Editing a minibinder against a DUF3291 protein

The target is a DUF3291 domain-containing protein from the Streptomyces althioticus group.

Target sequence: MPRLALYTFGVLTCPLSDPAPATREFYALGEAVYRSVAAHPGYLAHAEPAGGEQGVLFGADWGAWGEFAVPAWYAKGRTPDTIALAATLSLWIDLGSARDAVYTGLHREALTRRLDWFERSPHPSHVLWWVSEDVTPTWQEGVEKLERLHHDGPAPHRFTFSRPYTPESAPARA

Starting binder: SREEAKEFYRNMRAFSKLLIKFADSDLSPEEQLAEVEANPDLSESSRKLLKSEVRGGLKSPLAQNYLDFLKNGAQWFIDLSA

In silico complex, binder last:
Amino acid sequence: MPRLALYTFGVLTCPLSDPAPATREFYALGEAVYRSVAAHPGYLAHAEPAGGEQGVLFGADWGAWGEFAVPAWYAKGRTPDTIALAATLSLWIDLGSARDAVYTGLHREALTRRLDWFERSPHPSHVLWWVSEDVTPTWQEGVEKLERLHHDGPAPHRFTFSRPYTPESAPARA
Amino acid sequence: SREEAKEFYRNMRAFSKLLIKFADSDLSPEEQLAEVEANPDLSESSRKLLKSEVRGGLKSPLAQNYLDFLKNGAQWFIDLSA
């Protein structure tokens, strides 16, 4: 039974090395919001470092989730002291579950604050695609699909909650 | 470019791994500086930055905030479509 992959990427208004009060609030709320989303009955998994090792982003061993990656437009000109991103990669049993987890409850409350934490961008912030049951999606795959979504728009193998597709490549109910 | 992307990832991985290692290990400042100097994957600016952090005992707001994020960076799903 195919599973739904969700990749998200956002640019924070302040670098991680020098976070403003709003950025600190984002981190303080983020753990609770994440636990609420991960408690959803349709949640399957999220990318995490292999073997429980410390480290996130570029320094971690992500195992089957692949090497951490970011969109090329973001990487240009960035250095360790200017990194200002939030990114996730997760797996869901179906579209309805993922949509419910994102747009209701604590995550919905957090979304009302998104402009306090994230810069506006002409680039999309999420992309969805179906994977077969035995496949682990990768950071590189998510980045590629997000970039293609920006350039070419939604398609059956890269879509959004507003333009969804079924596993059979048919338009689905938004 | 592809070459710029490769350099970006080499630098980011090297910097992040060393910072975590120095925070989690019993290496002396001298041993830490030697590792920073010897690492071929660091950019010149990242090398200077990391040497400065080691000499300051990793106590600066920059080092502490970055370590907190690398260690505890909880993230969540946000639709930022404008």

Every structure and outcome here was computed, with nothing measured in the lab.

The first round made S46F, in the binder's third helix. Carrying it, the binder was predicted to bind worse than the parent sequence. Ser46 had only grazed target Pro80, whereas the phenylalanine lay against both Thr79 and Pro80. However, binder Leu49 left target Asp81, and binder Tyr9 traded its hydrogen bond to the target's Val70 backbone for one to Phe58. The bulky ring may have nudged the binder out of position.

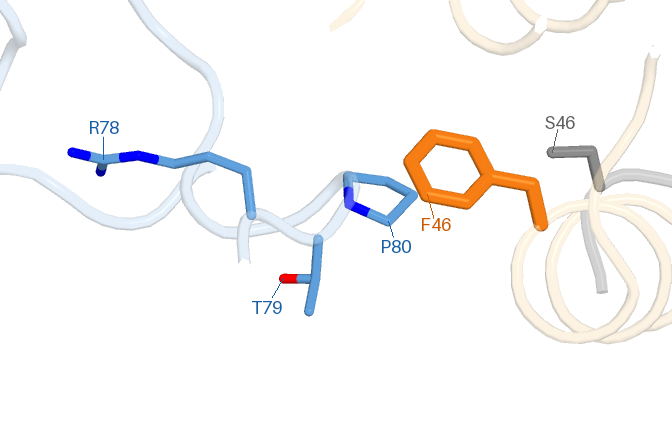
S46F near target Arg78, Thr79 and Pro80, with the old side chain gray, the new one orange and target residues blue. Dashes in these pictures mark polar contacts in a single prediction; only those that persist from model to model count as bonds in the text.

The A82V form, edited at the end of the C-terminal loop, was expected to grip the target about as tightly. Ala82 had no steady contact and valine merely brushed target Arg114, so the extra hydrophobic surface had little to bury itself against.

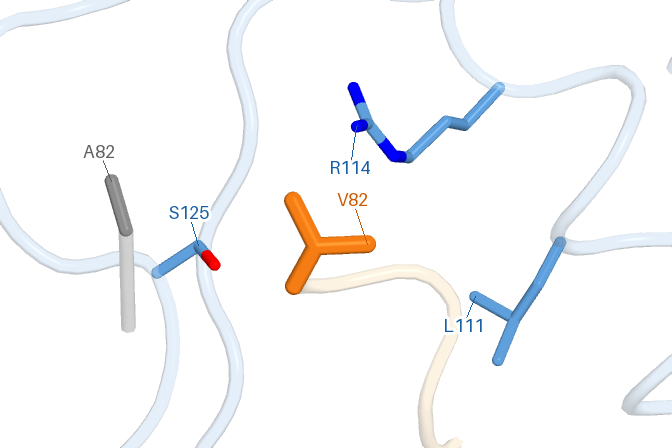
A82V near target Leu111, Arg114 and Ser125, with the old binder laid onto the new pose.

With F15R, in the first helix, predicted binding fell sharply. Phe15 had rested on target Pro80, a favorable pairing of aromatic and proline rings. The arginine variant could not be placed reliably, but replacing that flat, nonpolar face with a flexible charge is a plausible cause.

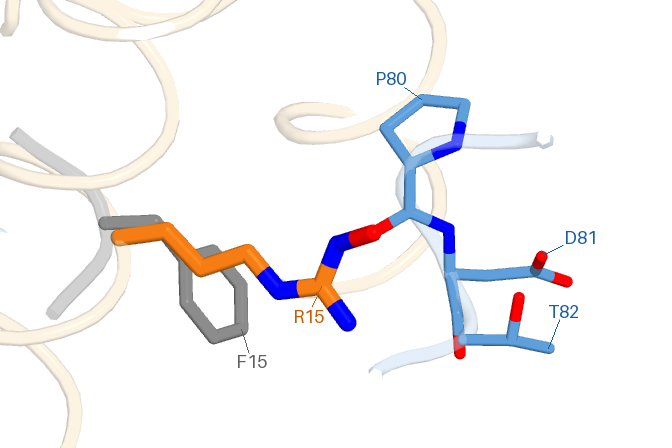
F15R beside target Pro80, Asp81 and Thr82.

Carrying S81D, in the terminal loop, the binder was predicted to bind like the parent sequence. Serine had skimmed target Ser125 and His126, and aspartate hydrogen-bonded to the Ser125 backbone. Such a bond may only repay the cost of displacing water.

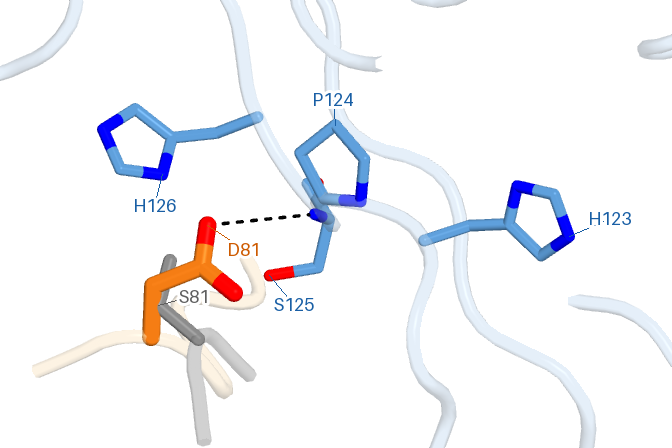
S81D beside target His123, Pro124, Ser125 and His126.

The L62K form, edited in the fourth helix, held the target about as tightly in the model. Both side chains leaned on target Ser17, lysine presumably using its hydrocarbon stem. New contacts from binder Tyr66 to target Leu16 and binder Phe77 to target Phe161 brought no evident benefit.

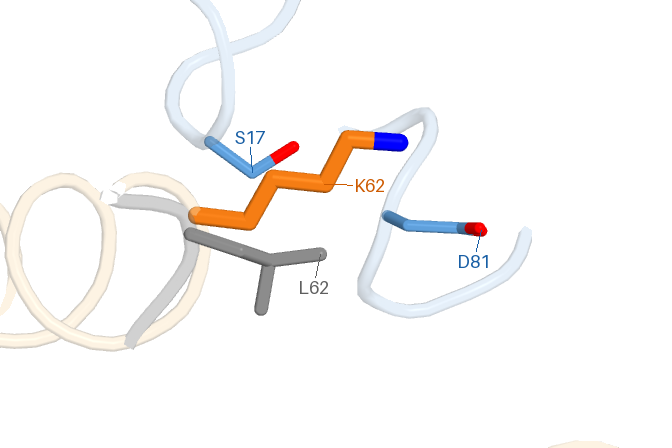
L62K with target Ser17 and Asp81.

For S16R, in the first helix, the predicted change was steeply downward. The small serine had sat just within reach of target Phe58 and Gly59. No dependable pose emerged for arginine, which may be too long, or wrongly charged, for a spot so near the target backbone.

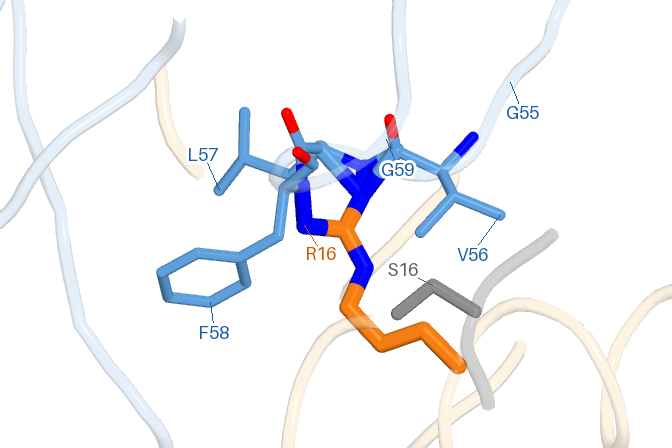
S16R beside the target loop from Gly55 to Gly59.

Carrying K17R/L62K/F77W, the binder was predicted to bind better, and this became the parent sequence. Arg17, in the first helix, kept the lysine's contact with target Gly59, while Lys62 stayed on target Ser17, now joined by binder Tyr66. The larger change was in the terminal loop. Phe77 had nestled among target residues including Leu6, Val37 and Trp92, with a backbone hydrogen bond to His107. Trp77 instead lay against target Phe26 and bonded through its backbone to Thr8. L62K alone had been neutral, which hints at the other edits, but their effects were not separated.

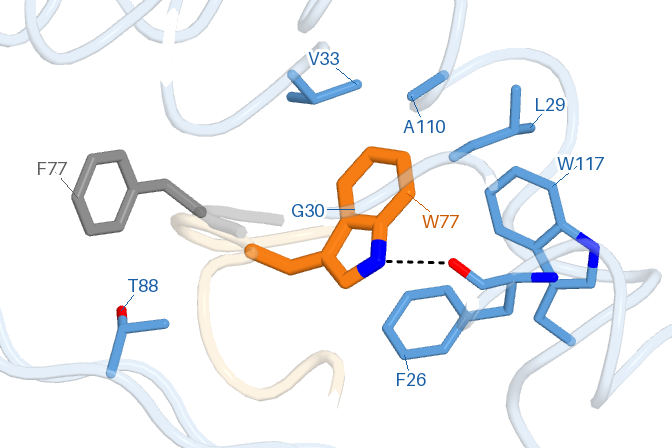
F77W among target Phe26, Val33, Thr88 and Trp117.

The R13I form, edited in the first helix, was predicted to grip just as tightly as this new parent. Arg13 had lain against target Phe58 and formed a salt bridge with Glu67, while isoleucine touched Gly59 instead. The salt bridge therefore seemed dispensable, as exposed ones often are.

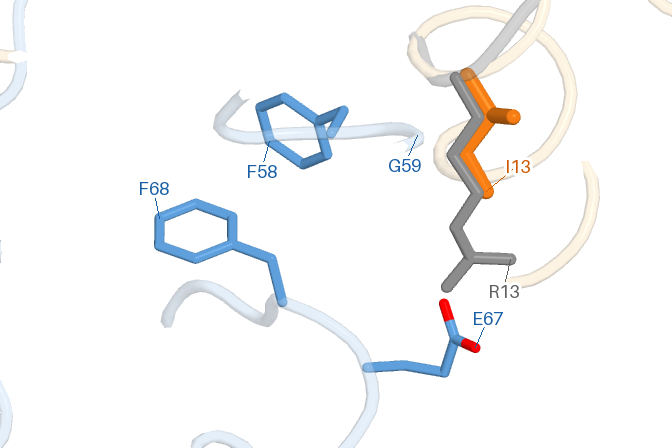
R13I near target Phe58, Gly59, Glu67 and Phe68.

With K62R/N65R/L70F, all in the fourth helix, predicted binding declined. Arg62 still touched target Ser17. Asn65 had hydrogen-bonded to target Arg24 and the Ser17 backbone; Arg65 kept the latter bond and added one to Leu16, but brought a positive charge close to Arg24. Phe70 lost the leucine's backbone-to-backbone hydrogen bond with target Val56 and only grazed that loop. Either the repulsion or the lost bond could have contributed.

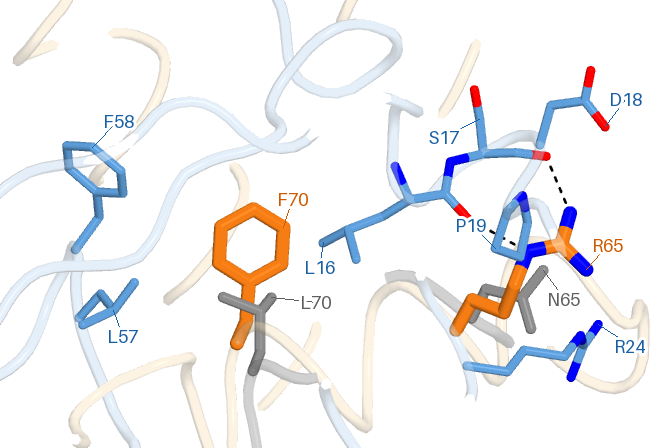
N65R and L70F with target Leu16, Ser17, Arg24, Leu57 and Phe58.

Carrying F8S/R13P/K71L, the binder was predicted to bind far worse, and its pose became uncertain. In the first helix, Phe8 had filled a site formed by target Phe58, Val70, Ala75 and Arg78, which serine could hardly occupy. Proline removed Arg13's salt bridge and could also have disrupted the helix. Lys71, in the fourth helix, had scarcely reached target Gln54 and Gly55. The first two edits are the likelier causes, though neither was tested alone.

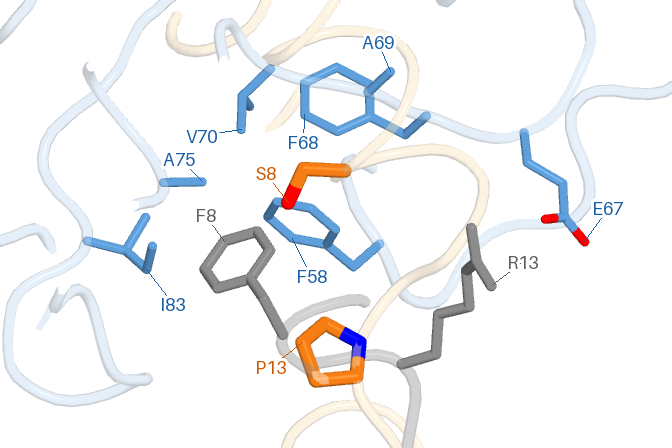
F8S and R13P near target Phe58, Glu67, Val70 and Ala75, with the variant laid onto the earlier design's pose.

The R13Y/K62R/L70A form gripped less tightly in the model. Tyr13 lay on target Phe58 and Gly59 without the salt bridge, and Arg62 stayed on target Ser17, though binder Tyr66 left it. Ala70 touched target Val56 but lacked the backbone bond. Since R13I had shed the salt bridge harmlessly, the lost backbone bond was a more likely cause. It had also vanished with L70F, but K62R accompanied both edits and could not be excluded.

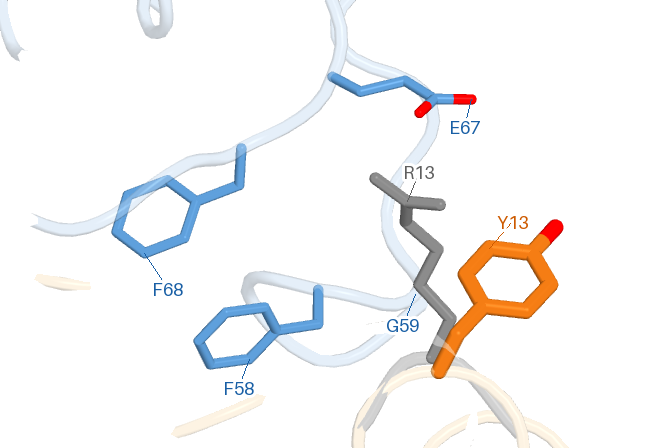
R13Y near target Phe58, Gly59, Glu67 and Phe68.

With Y9Q, in the first helix, predicted binding rose, and the edit joined the parent sequence. Glutamine kept the tyrosine's contact with target Ala69 and its hydrogen bond to the Val70 backbone, while giving up Phe58. Binder Ala5 and Phe8 gained contacts with target Ala72 and Ile83 respectively, and binder Arg17 bonded to the target's Ala60 backbone. A slimmer hydrogen-bond donor may have let the helix settle more comfortably.

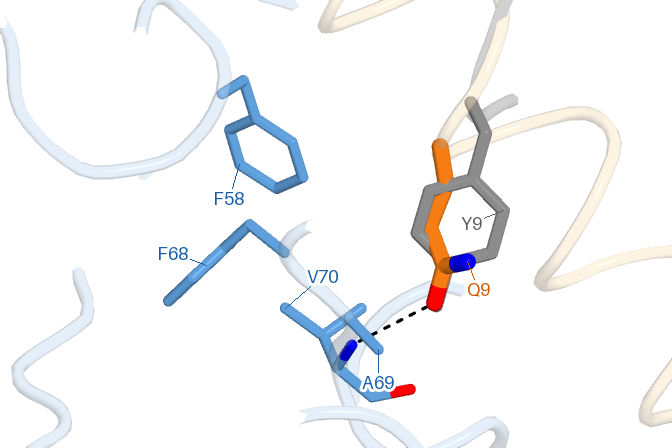
Y9Q beside target Phe58, Phe68, Ala69 and Val70.

Carrying A5V/F15Y/L70M, the binder was expected to bind like its parent. Each replacement preserved an interaction with the target: Val5 with Ala72, Tyr15 with Pro80, and Met70 through its backbone with Val56. Methionine also reached Leu57. Unlike arginine earlier, tyrosine retained a ring at position 15, which probably explains why it was tolerated.

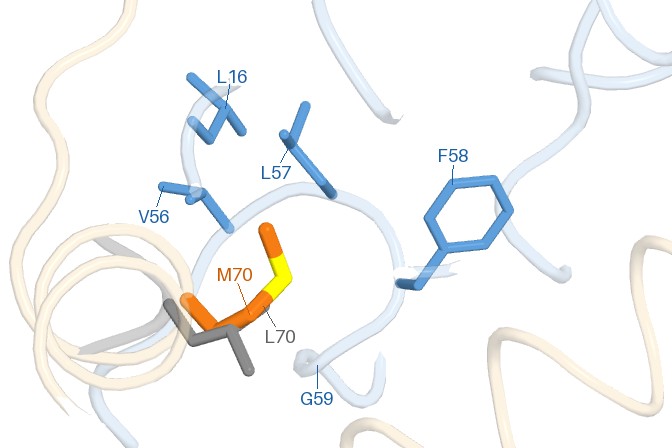
L70M with target Leu16, Val56, Leu57, Phe58 and Gly59.

The F8L/S16D/D79A form was predicted to grip more tightly and became the parent sequence. Leu8 kept the phenylalanine's contacts with target Ala75 and Arg78, gained Tyr74, and released Phe58, Val70 and Ile83. Where Ser16 had simply touched target Phe58, Asp16 hydrogen-bonded to its backbone, suggesting that a short acceptor suited the spot where arginine had fared badly. Binder Gln9 and Arg13 also regained contact with Phe58. In the terminal loop, Ala79 gave up the aspartate's hydrogen bonds to target Tyr103 and His126, perhaps sparing the cost of burying a charge. No single edit could be credited.

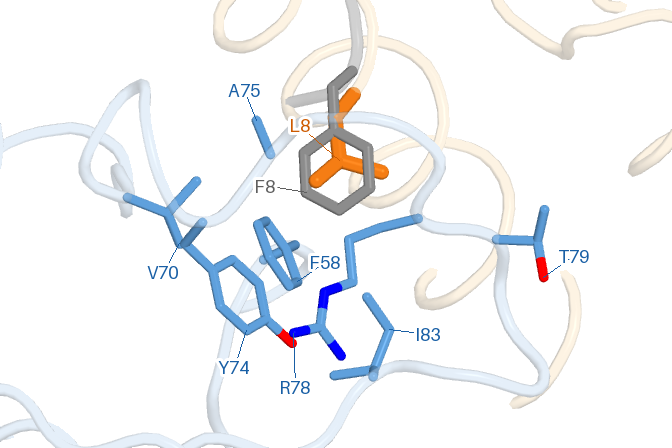
F8L among target Phe58, Val70, Tyr74, Ala75, Arg78 and Ile83.

For A5R/Y66W/F69Y, the predicted direction was downward. Arg5 reached target Val70 and Ala72, which alanine had by then only grazed, and formed a salt bridge with Glu147, but binder Arg2 lost its own bridge to that residue. In the fourth helix, Trp66 kept target Leu16 and Ser17 while exchanging Ile83 for Pro80. Tyr69 retained the phenylalanine's target neighbors, Leu16, Tyr27, Val56 and Leu57. Its hydroxyl may have been unwelcome in that nonpolar patch, but the contacts did not clearly explain the decline.

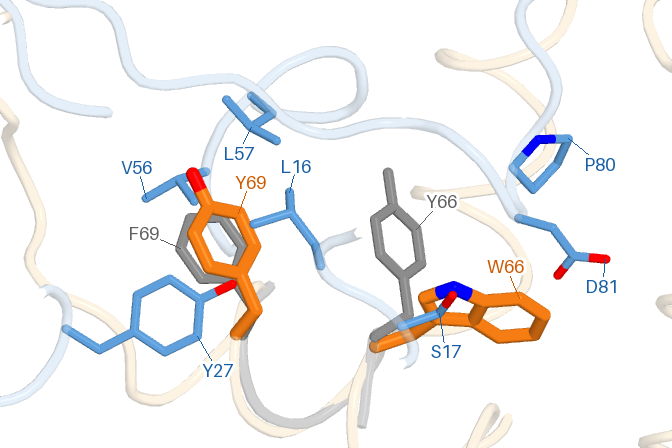
Y66W and F69Y with target Leu16, Ser17, Tyr27, Val56, Leu57 and Pro80.

The best design thus carried F8L/Y9Q/S16D/K17R/L62K/F77W/D79A. It was predicted to bind far better than the starting binder, with a confidently modelled interface.

Final binder: SREEAKELQRNMRAFDRLLIKFADSDLSPEEQLAEVEANPDLSESSRKLLKSEVRGGLKSPKAQNYLDFLKNGAQWWIALSA

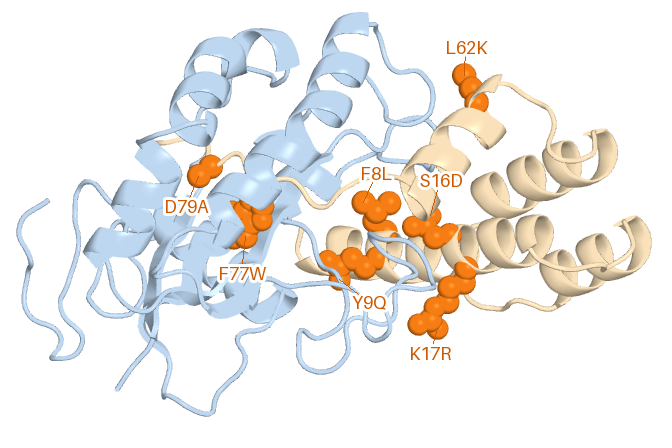
The final complex, with the target pale blue, the binder pale orange and side chains that differ from the start as orange spheres.

For this target, the predictions favored a first helix combining nonpolar packing with hydrogen bonds to the target backbone. That meant leucine at binder position 8 against target Tyr74, Ala75 and Arg78, Met12 against target Phe58, Pro80 and Ile83, and an aromatic ring at 15 over Pro80. Binder Gln9, Asp16 and Arg17 bonded to the backbones of target Val70, Phe58 and Gly59 respectively.

In the fourth helix, the favored designs kept Asn65 beside target Arg24, Tyr66 and Phe69 around target Leu16, and leucine or methionine at 70 with its backbone bond to target Val56. The terminal loop placed Trp76 against target Phe26 and Tyr27, and Trp77 against target Val33, although its contacts shifted between designs. Binder positions 13, 81 and 82 tolerated some change.

The predictions disfavored arginine at binder position 15 or 16 and phenylalanine at 46. Less certainly, since these came in combinations, they argued against serine at 8, proline at 13, a positive charge facing target Arg24, and edits that cost the Val56 backbone bond. Several of the best design's edits made side chains smaller, so fit appeared to matter more than added bulk.